Mutations in a nanobody directed at a DsbA family protein

A surface that mixes exposed main chain with hydrophobic and charged side chains poses a chemical problem: a binder must cover the nonpolar parts while compensating the polar groups that it strips of water. The site examined here, on a DsbA family protein from Acetobacteraceae, was such a surface. It comprised leucine-bearing helices, a short glycine turn, and a longer loop containing histidine, proline and acidic residues.

Target sequence, possibly a single domain of the protein: MLTGLKAGEQVSMVDPVLRLASAHYGLVGRQGAARVYMVIDPLCPFSTRAFSTLRAAIEEGRIQLALVPISINDHENGGASTLAALELLSASAAEMGDTWRRISNLGHAEPDHTPNDTAQAALTLNLAAAHAIQMRGTPTFVWKDRLGVSRKEAGVPDDINQFLASLPPHE

Starting nanobody: QVQLQESGGGLVQPGGSLRLSCAASGFTSSIVYERWYRQAPGEEREFVAFIAVKIGFTNYADSVKGRFTISRDNGKNTLYLQMNSLKPEDTAVYFCVARTRTRRDSWGQGTQVTVSS

Predicted structure:
């Protein structure tokens, strides 16, 4: 064994925190708070519920979300998720959270919003990042825990206080 | 409210073409998206094609890309599906669906397409 790897083994471990740090994301919450990457489909009700559930923690400065828009529900909604993700990726990083709140209330992207090539490229790269971390659905949360270990968890937190306690202290 | 009426279905040989129409009436200015779905006997309803009415953005299921074209005549409030190179697996009831600004979907009653020798 030359490297501790056997012939025929596939070693394709991607650190999901590092991978998503290079994705296209918006920021919601205070700089210096514990950063949590959140891979979302903007029209996924579970993603929307998770965002709403975390609102108080964000406003109190306990976490900062890095929102990573993708479109995985087009098979159900025909393309509405793609249009919504493109509108999020057209917004500035600082405005993405407010843009998502508006889209969630409407249930669709702004009818007048025309996608651009920059947002399309960003969506393509975000979809590639989601596949690289072997995400199974939205929302997916990715963060460094208090021991410095990269974590990946799917779904809405059942106990938000327990989730927040798993995060490193603010810096 | 929005009302939808499909037409243009029928029997066609493999490799043939059909054009489906979906005429919208009622509160048509509220329509933001329109779609085609299809349902084969004994199967789940599946997405076929999508159009964002105002900006013309389109999307297709992989199974129909390059063969089907969705379009809309906004002056007539009529949605179209041009189906070329038809295959037996395209046999289904085809439905048009309109999504309004108030998140309400309106469905047509469907039109049968049969692709058979």
């Amino acid at each position: 064994m030359l490297t501790g790897l056997k012939a025929g083994e596939q070693v394709s471990m991607v650190d999901p925190v590092l991978r998503l740090a290079s994705a296209h994301y918006g920021l919601v919450g205070r700089q210096g708070a514990a950063r949590v990457y959140m891979v979302i489909d903007p029209l996924c009700p579970f993603s929307t519920r998770a965002f709403s559930t975390l609102r108080a923690a964000i406003e109190e400065g306990r976490i900062q979300l890095a929102l990573v828009p993708i479109s995985i529900n087009d098979h159900e909604n025909g393309g509405a998720s793609t249009l919504a993700a493109l509108e999020l990726l057209s917004a500035s990083a600082a405005e993405m959270g407010d843009t998502w709140r508006r889209i969630s209330n409407l249930g669709h992207a702004e009818p007048d919003h025309t996608p651009n090539d920059t947002a399309q490229a960003a969506l393509t790269l975000n979809l590639a990042a989601a596949h690289a971390i072997q995400m199974r659905g939205t929302p997916t949360f990715v963060w460094k825990d208090r021991l410095g270990v990269s974590r990946k968890e799917a779904g809405v937190p059942d106990d938000i206080n327990q989730f927040l306690a798993s995060l490193p202290p603010h810096e | 409210q929005v009302q939808l009426q499909e037409s243009g279905g029928g029997l066609v040989q493999p490799g043939g073409s059909l054009r489906l129409s979906c005429a919208a009436s009622g509160f048509t200015s509220s329509i933001v998206y329109e779609r085609w779905y299809r349902q084969a006997p004994g199967e789940e309803r599946e997405f076929v094609a999508f159009i964002a009415v105002k900006i013309g953005f389109t999307n297709y299921a992989d199974s129909v890309k390059g063969r089907f074209t969705i379009s809309r005549d906004n002056g007539k409030n009529t949605l179209y599906l041009q189906m070329n190179s038809l295959k037996p697996e395209d046999t289904a009831v085809y439905f048009c669906v309109a999504r309004t600004r108030t998140r309400r979907d309106s469905w047509g009653q469907g039109t049968q397409v049969t692709v058979s020798s």

Binding outcomes were computed from predicted structures, and nothing was measured. Each variant was made from, and compared with, the best design so far, called the incumbent. Numbering ran sequentially along each chain, without an antibody scheme. Target residues are labelled as such below, and all others belong to the nanobody.

In the starting nanobody, F57L was predicted to reduce binding sharply. The ring of F57, in CDR2, had rested against target L83 on a helix, whereas the variant could not be placed reliably on the target. Leucine is also hydrophobic, so the size or flat shape of the ring may have mattered.

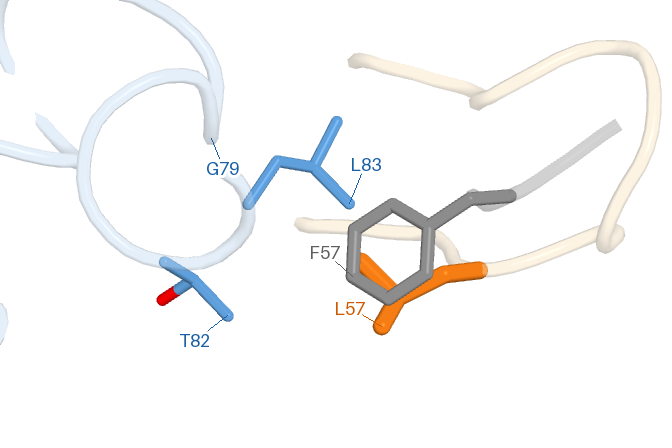
F57L beside target G79, T82 and L83, with the old side chain in gray, the new one in orange and target residues in blue. These views use one predicted model apiece and draw its polar contacts as dashes; the discussion ignores those that don't recur across predictions.

When F50L was introduced into the incumbent, predicted binding declined steeply. F50, also in CDR2, had lain across target G78, G79, A80 and L83, spanning turn and helix. No dependable complex emerged with leucine, which suggested that this particular sequence relied on the ring's coverage.

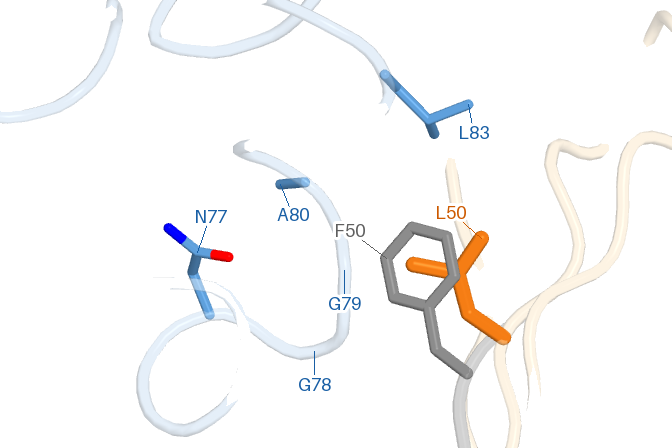
F50L beside target N77, G78, G79, A80 and L83.

The pair N59I and R103Y was computed to be highly unfavorable for binding. N59 in CDR2 had hydrogen-bonded to the backbone of target G78. R103 in CDR3 had bonded to the backbone of target S104 while lying against target L106 and G107. Disturbing these polar anchors could explain the result, but the variant's position was uncertain and neither mutation was isolated.

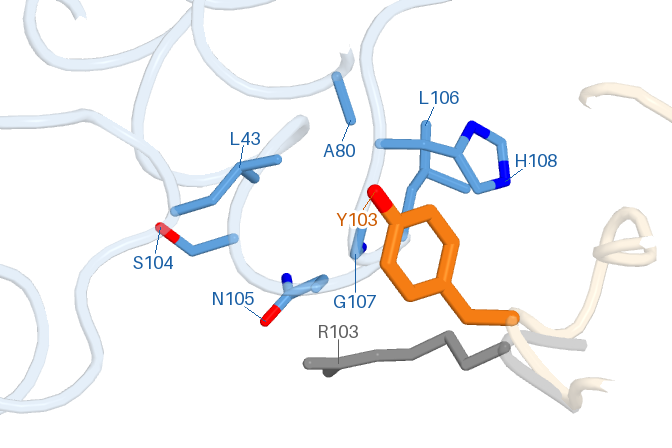
R103Y, superimposed on the earlier design's pose, near target S104, L106 and G107.

The variant carrying R99Q and T102G, both in CDR3, was expected to bind better than the incumbent. Glutamine kept the hydrogen bond that arginine had made to the backbone of target G107, so that bond needed no positive charge. T102 had lacked a stable contact, and G102 only grazed target H108. Elsewhere, R35 in CDR1 gained a bond to the backbone of target N77. Glycine may have let the loop settle differently, although the credit could not be divided. Both mutations were carried forward.

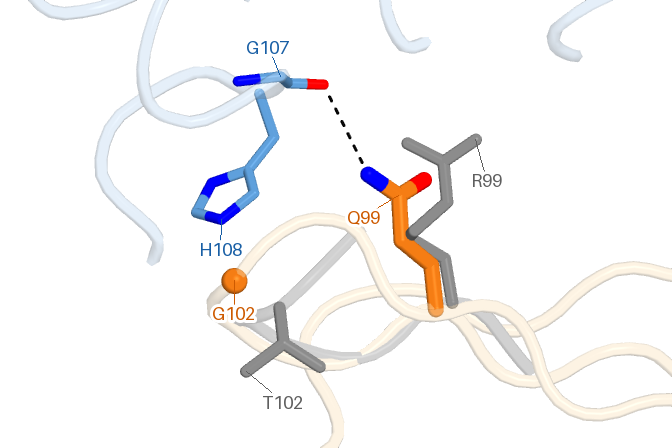
R99Q and T102G beside target G107 and H108.

With I55L applied, modelled binding was reduced. I55 in CDR2 had pressed against target D112 and H113 in the longer loop, but leucine reached only the histidine. Because the two side chains are isomers, the position of the branch probably determined the fit.

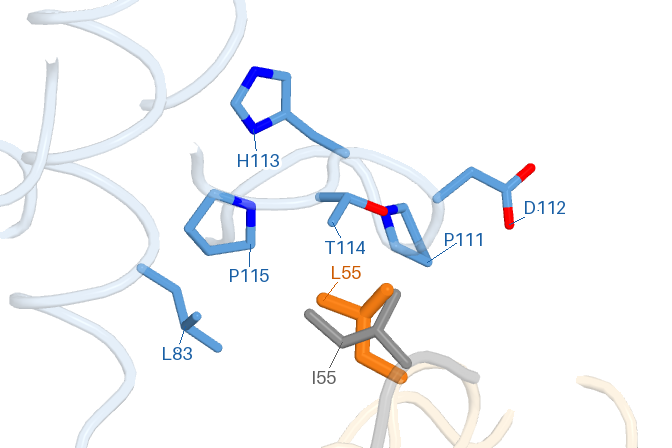
I55L beside target P111, D112, H113 and T114.

In this binder, V32I, A52S and F57L together were predicted to reduce binding. In CDR1, I32 kept valine's contacts with target H108 and P111. In CDR2, S52 brushed target L83, as alanine had, and also target P111, while L57 met target L83 and P115. R35 and framework residue F47 gained contacts with the glycine turn, but Y37 lost its bond to the backbone of target E76, Y33 left target A80, and F50 left target G78. The losses may have outweighed the gains.

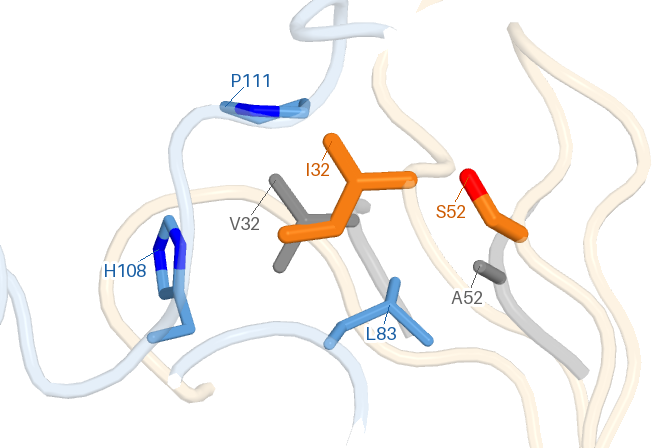
V32I and A52S beside target L83, H108 and P111.

When Y33T and Q99T were introduced, predicted binding fell drastically. Y33 in CDR1 had contacted target A80, L83 and H108 and hydrogen-bonded to the backbone of target A109, while Q99 had bonded to the backbone of target G107. Threonine was plausibly too short for one or both roles, though no trustworthy complex was available to show this.

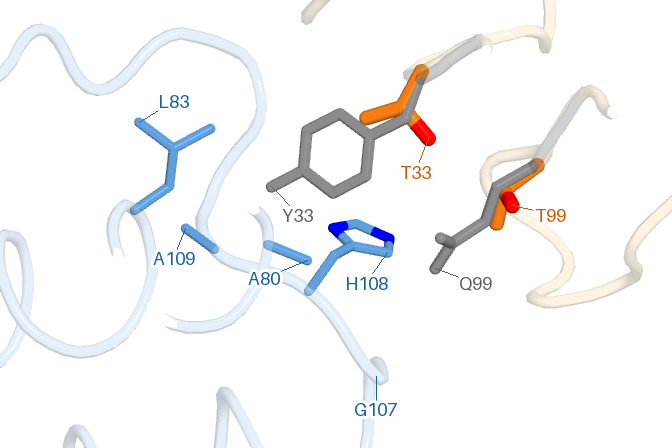
Y33T and Q99T, superimposed on the earlier design's pose, near target A80, L83, G107, H108 and A109.

Y33S combined with R101M was computed to be very unfavorable for binding. The variant found no well-defined position on the target. R101 in CDR3 had only skimmed target H108, so removal of the tyrosine, which bridged the helix and the longer loop, was the likelier cause.

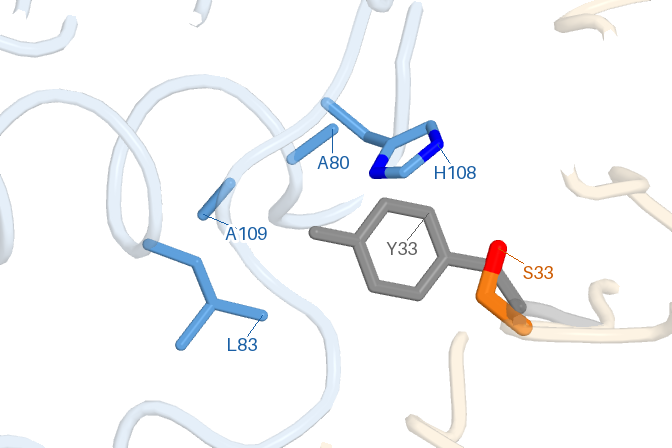
Y33S, superimposed on the earlier design's pose, near target A80, L83, H108 and A109.

Once F57L was tried alone in the incumbent bearing Q99 and G102, binding was expected to decrease. Leucine made only glancing contact with target L83 and P115, where phenylalanine had sat against the former, and F50 lost its contact with target G79. This supported the inference that leucine filled the space beside the helix less well.

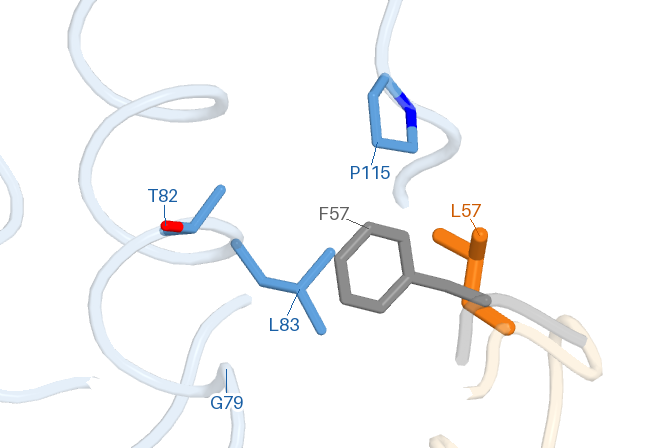
F57L beside target G79, T82, L83 and P115.

With F50L applied to that same incumbent, predicted binding was enhanced. Leucine left target L83 and merely brushed target G78, G79 and A80, but its neighbors took up the turn. R35 now lay against target G78 and bonded to its backbone instead of that of target N77, and F47 reached target G79. V32 lost contact with target H108, and Y33 with target A80. The smaller side chain may have made room for a rearrangement that paid off only after the CDR3 changes, since it had fared very poorly in the starting sequence. F50L was retained.

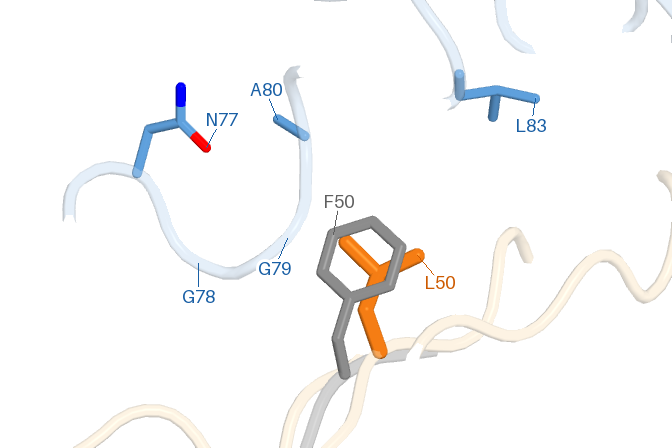
F50L with target N77, G78, G79, A80 and L83.

In the new incumbent, A52I was predicted to weaken binding greatly. Alanine had been just within reach of target L83, and the isoleucine variant could not be positioned with confidence. A bulky, branched side chain may have crowded the interface or the neighboring CDR2 residues.

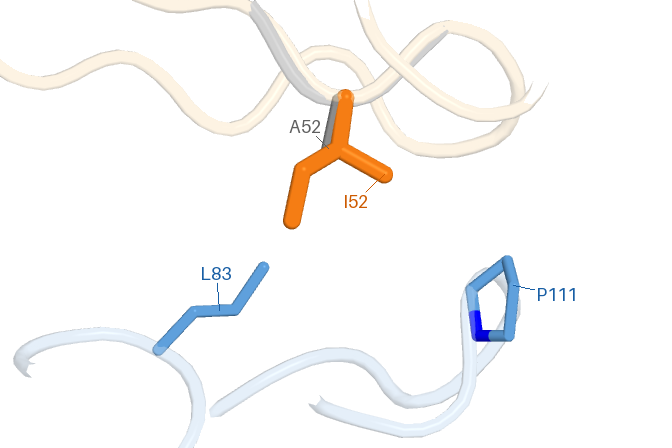
A52I, superimposed on the earlier design's pose, near target L83 and P111.

When R35E and N59I were introduced, computed binding declined severely. R35 had held target G78 by packing and a backbone hydrogen bond, and N59 by now bonded to target D74 and the backbone of target G79. Neither a glutamate nor an isoleucine side chain normally donates hydrogen bonds, and glutamate also reversed a charge. Either mutation might explain why no reliable complex was obtained.

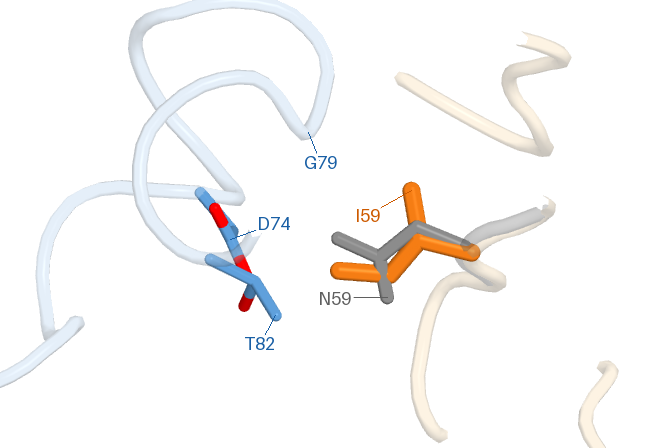
N59I, superimposed on the earlier design's pose, near target D74, G79 and T82.

The combination of V32T, L50S and G102D was predicted to be strongly unfavorable. V32 had rested on target P111, L50 had lightly touched the glycine turn, and the backbone of G102 had bonded to target H108. The variant's placement was unresolved. All three replacements added polar groups that may have been costly to bury, and aspartate could also have restricted CDR3.

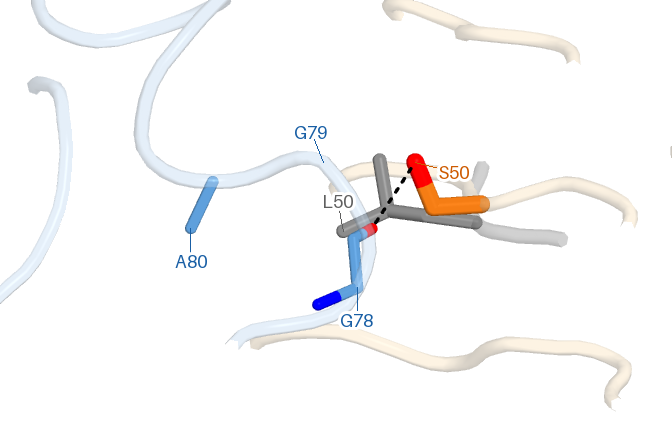
L50S beside target G78, G79 and A80.

For the variant carrying R35S, F57W and G102S, binding was expected to fall far below the incumbent's. Neither serine kept a stable contact, removing the bonds to target G78 and H108. F57 had spanned target T82, L83, L86 and P115, whereas the larger tryptophan met target G79 and L83. V32, Y33 and L50 gained some packing, but the bonds from Y33 to target A109 and from N59 to target D74 disappeared. The added packing apparently could not offset these losses.

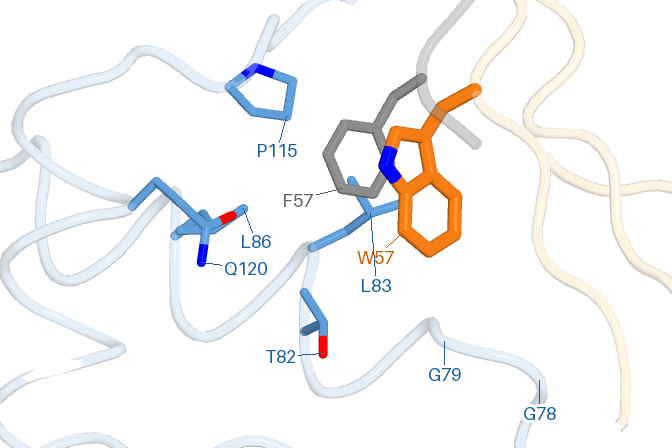
F57W beside target G79, T82, L83, L86 and P115.

With V32I, E34M and K54R applied, modelled binding was enhanced. I32 added target H108 to valine's contact with target P111. In CDR2, K54 had leaned on target D112, whereas R54 formed a salt bridge with it and lay against target P111. Position 34 in CDR1 made no stable target contact before or after, so the contacts did not explain any part it played. R103 regained its contacts with target S104 and G107, while Y33 lost its bond to target A109 and R101 left target L106. A closer fit to the acidic loop plausibly helped, and all three mutations were kept.

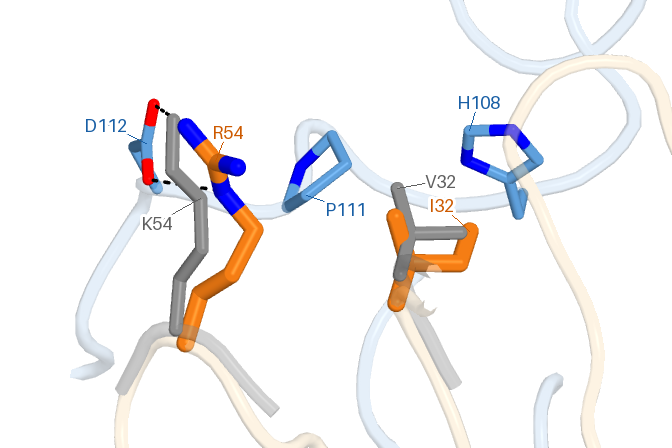
K54R and V32I beside target H108, P111 and D112.

In this binder, L50F with F57Y was predicted to reduce binding. F50 again covered the turn and target L83, and the starting contacts of Y33 with target A80, Y37 with target E76 and N59 with target G78 returned. However, R35 released target G78, F47 left target G79, and Y57 kept only target L83 from phenylalanine's broad patch. The ring at position 50 may have competed with R35, or the new hydroxyl may have suited that largely nonpolar patch poorly.

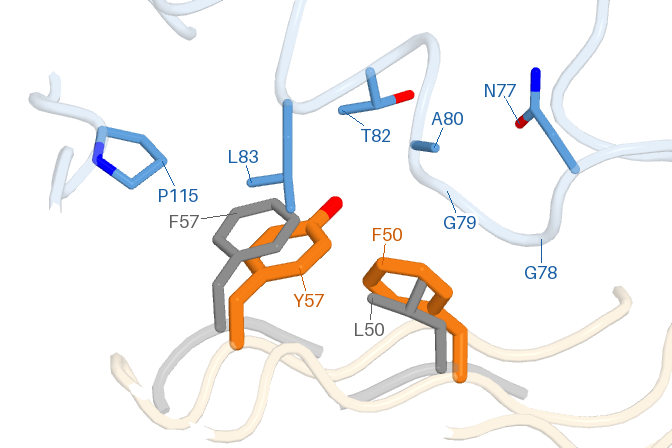
L50F and F57Y beside target G78, G79, A80, T82, L83 and P115.

When R54K, N59L and G102L were introduced, predicted binding dropped steeply. K54 preserved the salt bridge with target D112 but left target P111, and L102 lost glycine's light touch on target H108. N59 had hydrogen-bonded to target D74, T82 and the G79 backbone, whereas leucine simply rested against target G79, T82 and L83. Among other shifts, Y33 recovered its bond to target A109 and R103 lost its bond to target S104. Covering polar groups without bonding to them was a likely penalty, although N59L was not isolated.

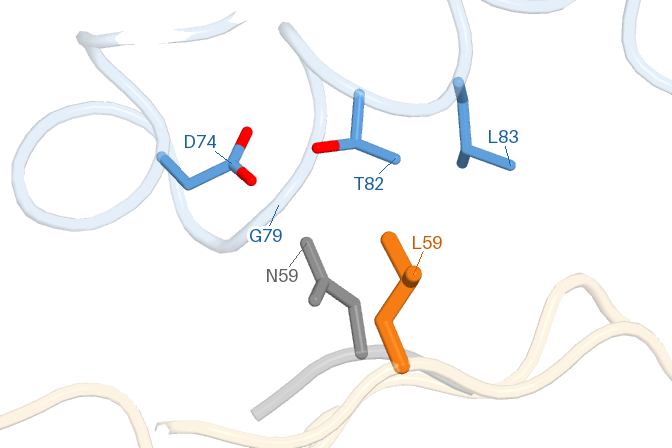
N59L beside target D74, G79, T82 and L83.

The best design overall carried V32I, E34M, F50L, K54R, R99Q and T102G. It was predicted to bind far better than the starting nanobody, and its interface was modelled with confidence.

Final sequence: QVQLQESGGGLVQPGGSLRLSCAASGFTSSIIYMRWYRQAPGEEREFVALIAVRIGFTNYADSVKGRFTISRDNGKNTLYLQMNSLKPEDTAVYFCVAQTRGRRDSWGQGTQVTVSS

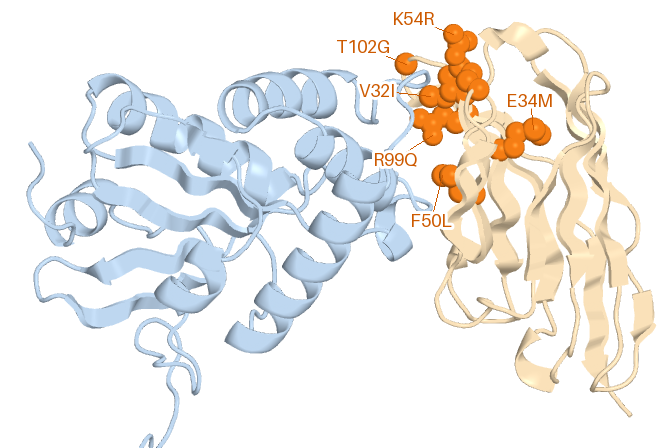
The whole final complex, with the target in pale blue, the nanobody in pale orange and side chains that differ from the start as orange spheres.

Around the target's glycine turn, the predictions favored hydrogen-bonding side chains: R35 for the backbone of target N77 and G78, and N59 for target D74, G79 and T82. F47 and L50 packed alongside, with leucine preferred only once Q99 and G102 were present. On the hydrophobic helix they favored aromatic rings, with F57 covering target T82, L83, L86 and nearby P115, and Y33 bridging target L83 and H108. Along the longer loop, the favored design placed I32 on target H108 and P111 and I55 on target D112 and H113. It paired R54 and R101 with target D112 and E110, respectively, while R103 bonded to the backbone of target S104 and L106.

The predictions argued against leucine at positions 55 and 57 and against isoleucine at position 52. They also disfavored every variant that shortened Y33, replaced R35 or G102, made position 59 hydrophobic or enlarged F57, although those mutations were seen only in combination with others. Overall, they favored polar partners for the target's exposed backbone and closely sized hydrophobic groups beside them, with the preferred size depending on the rest of the nanobody.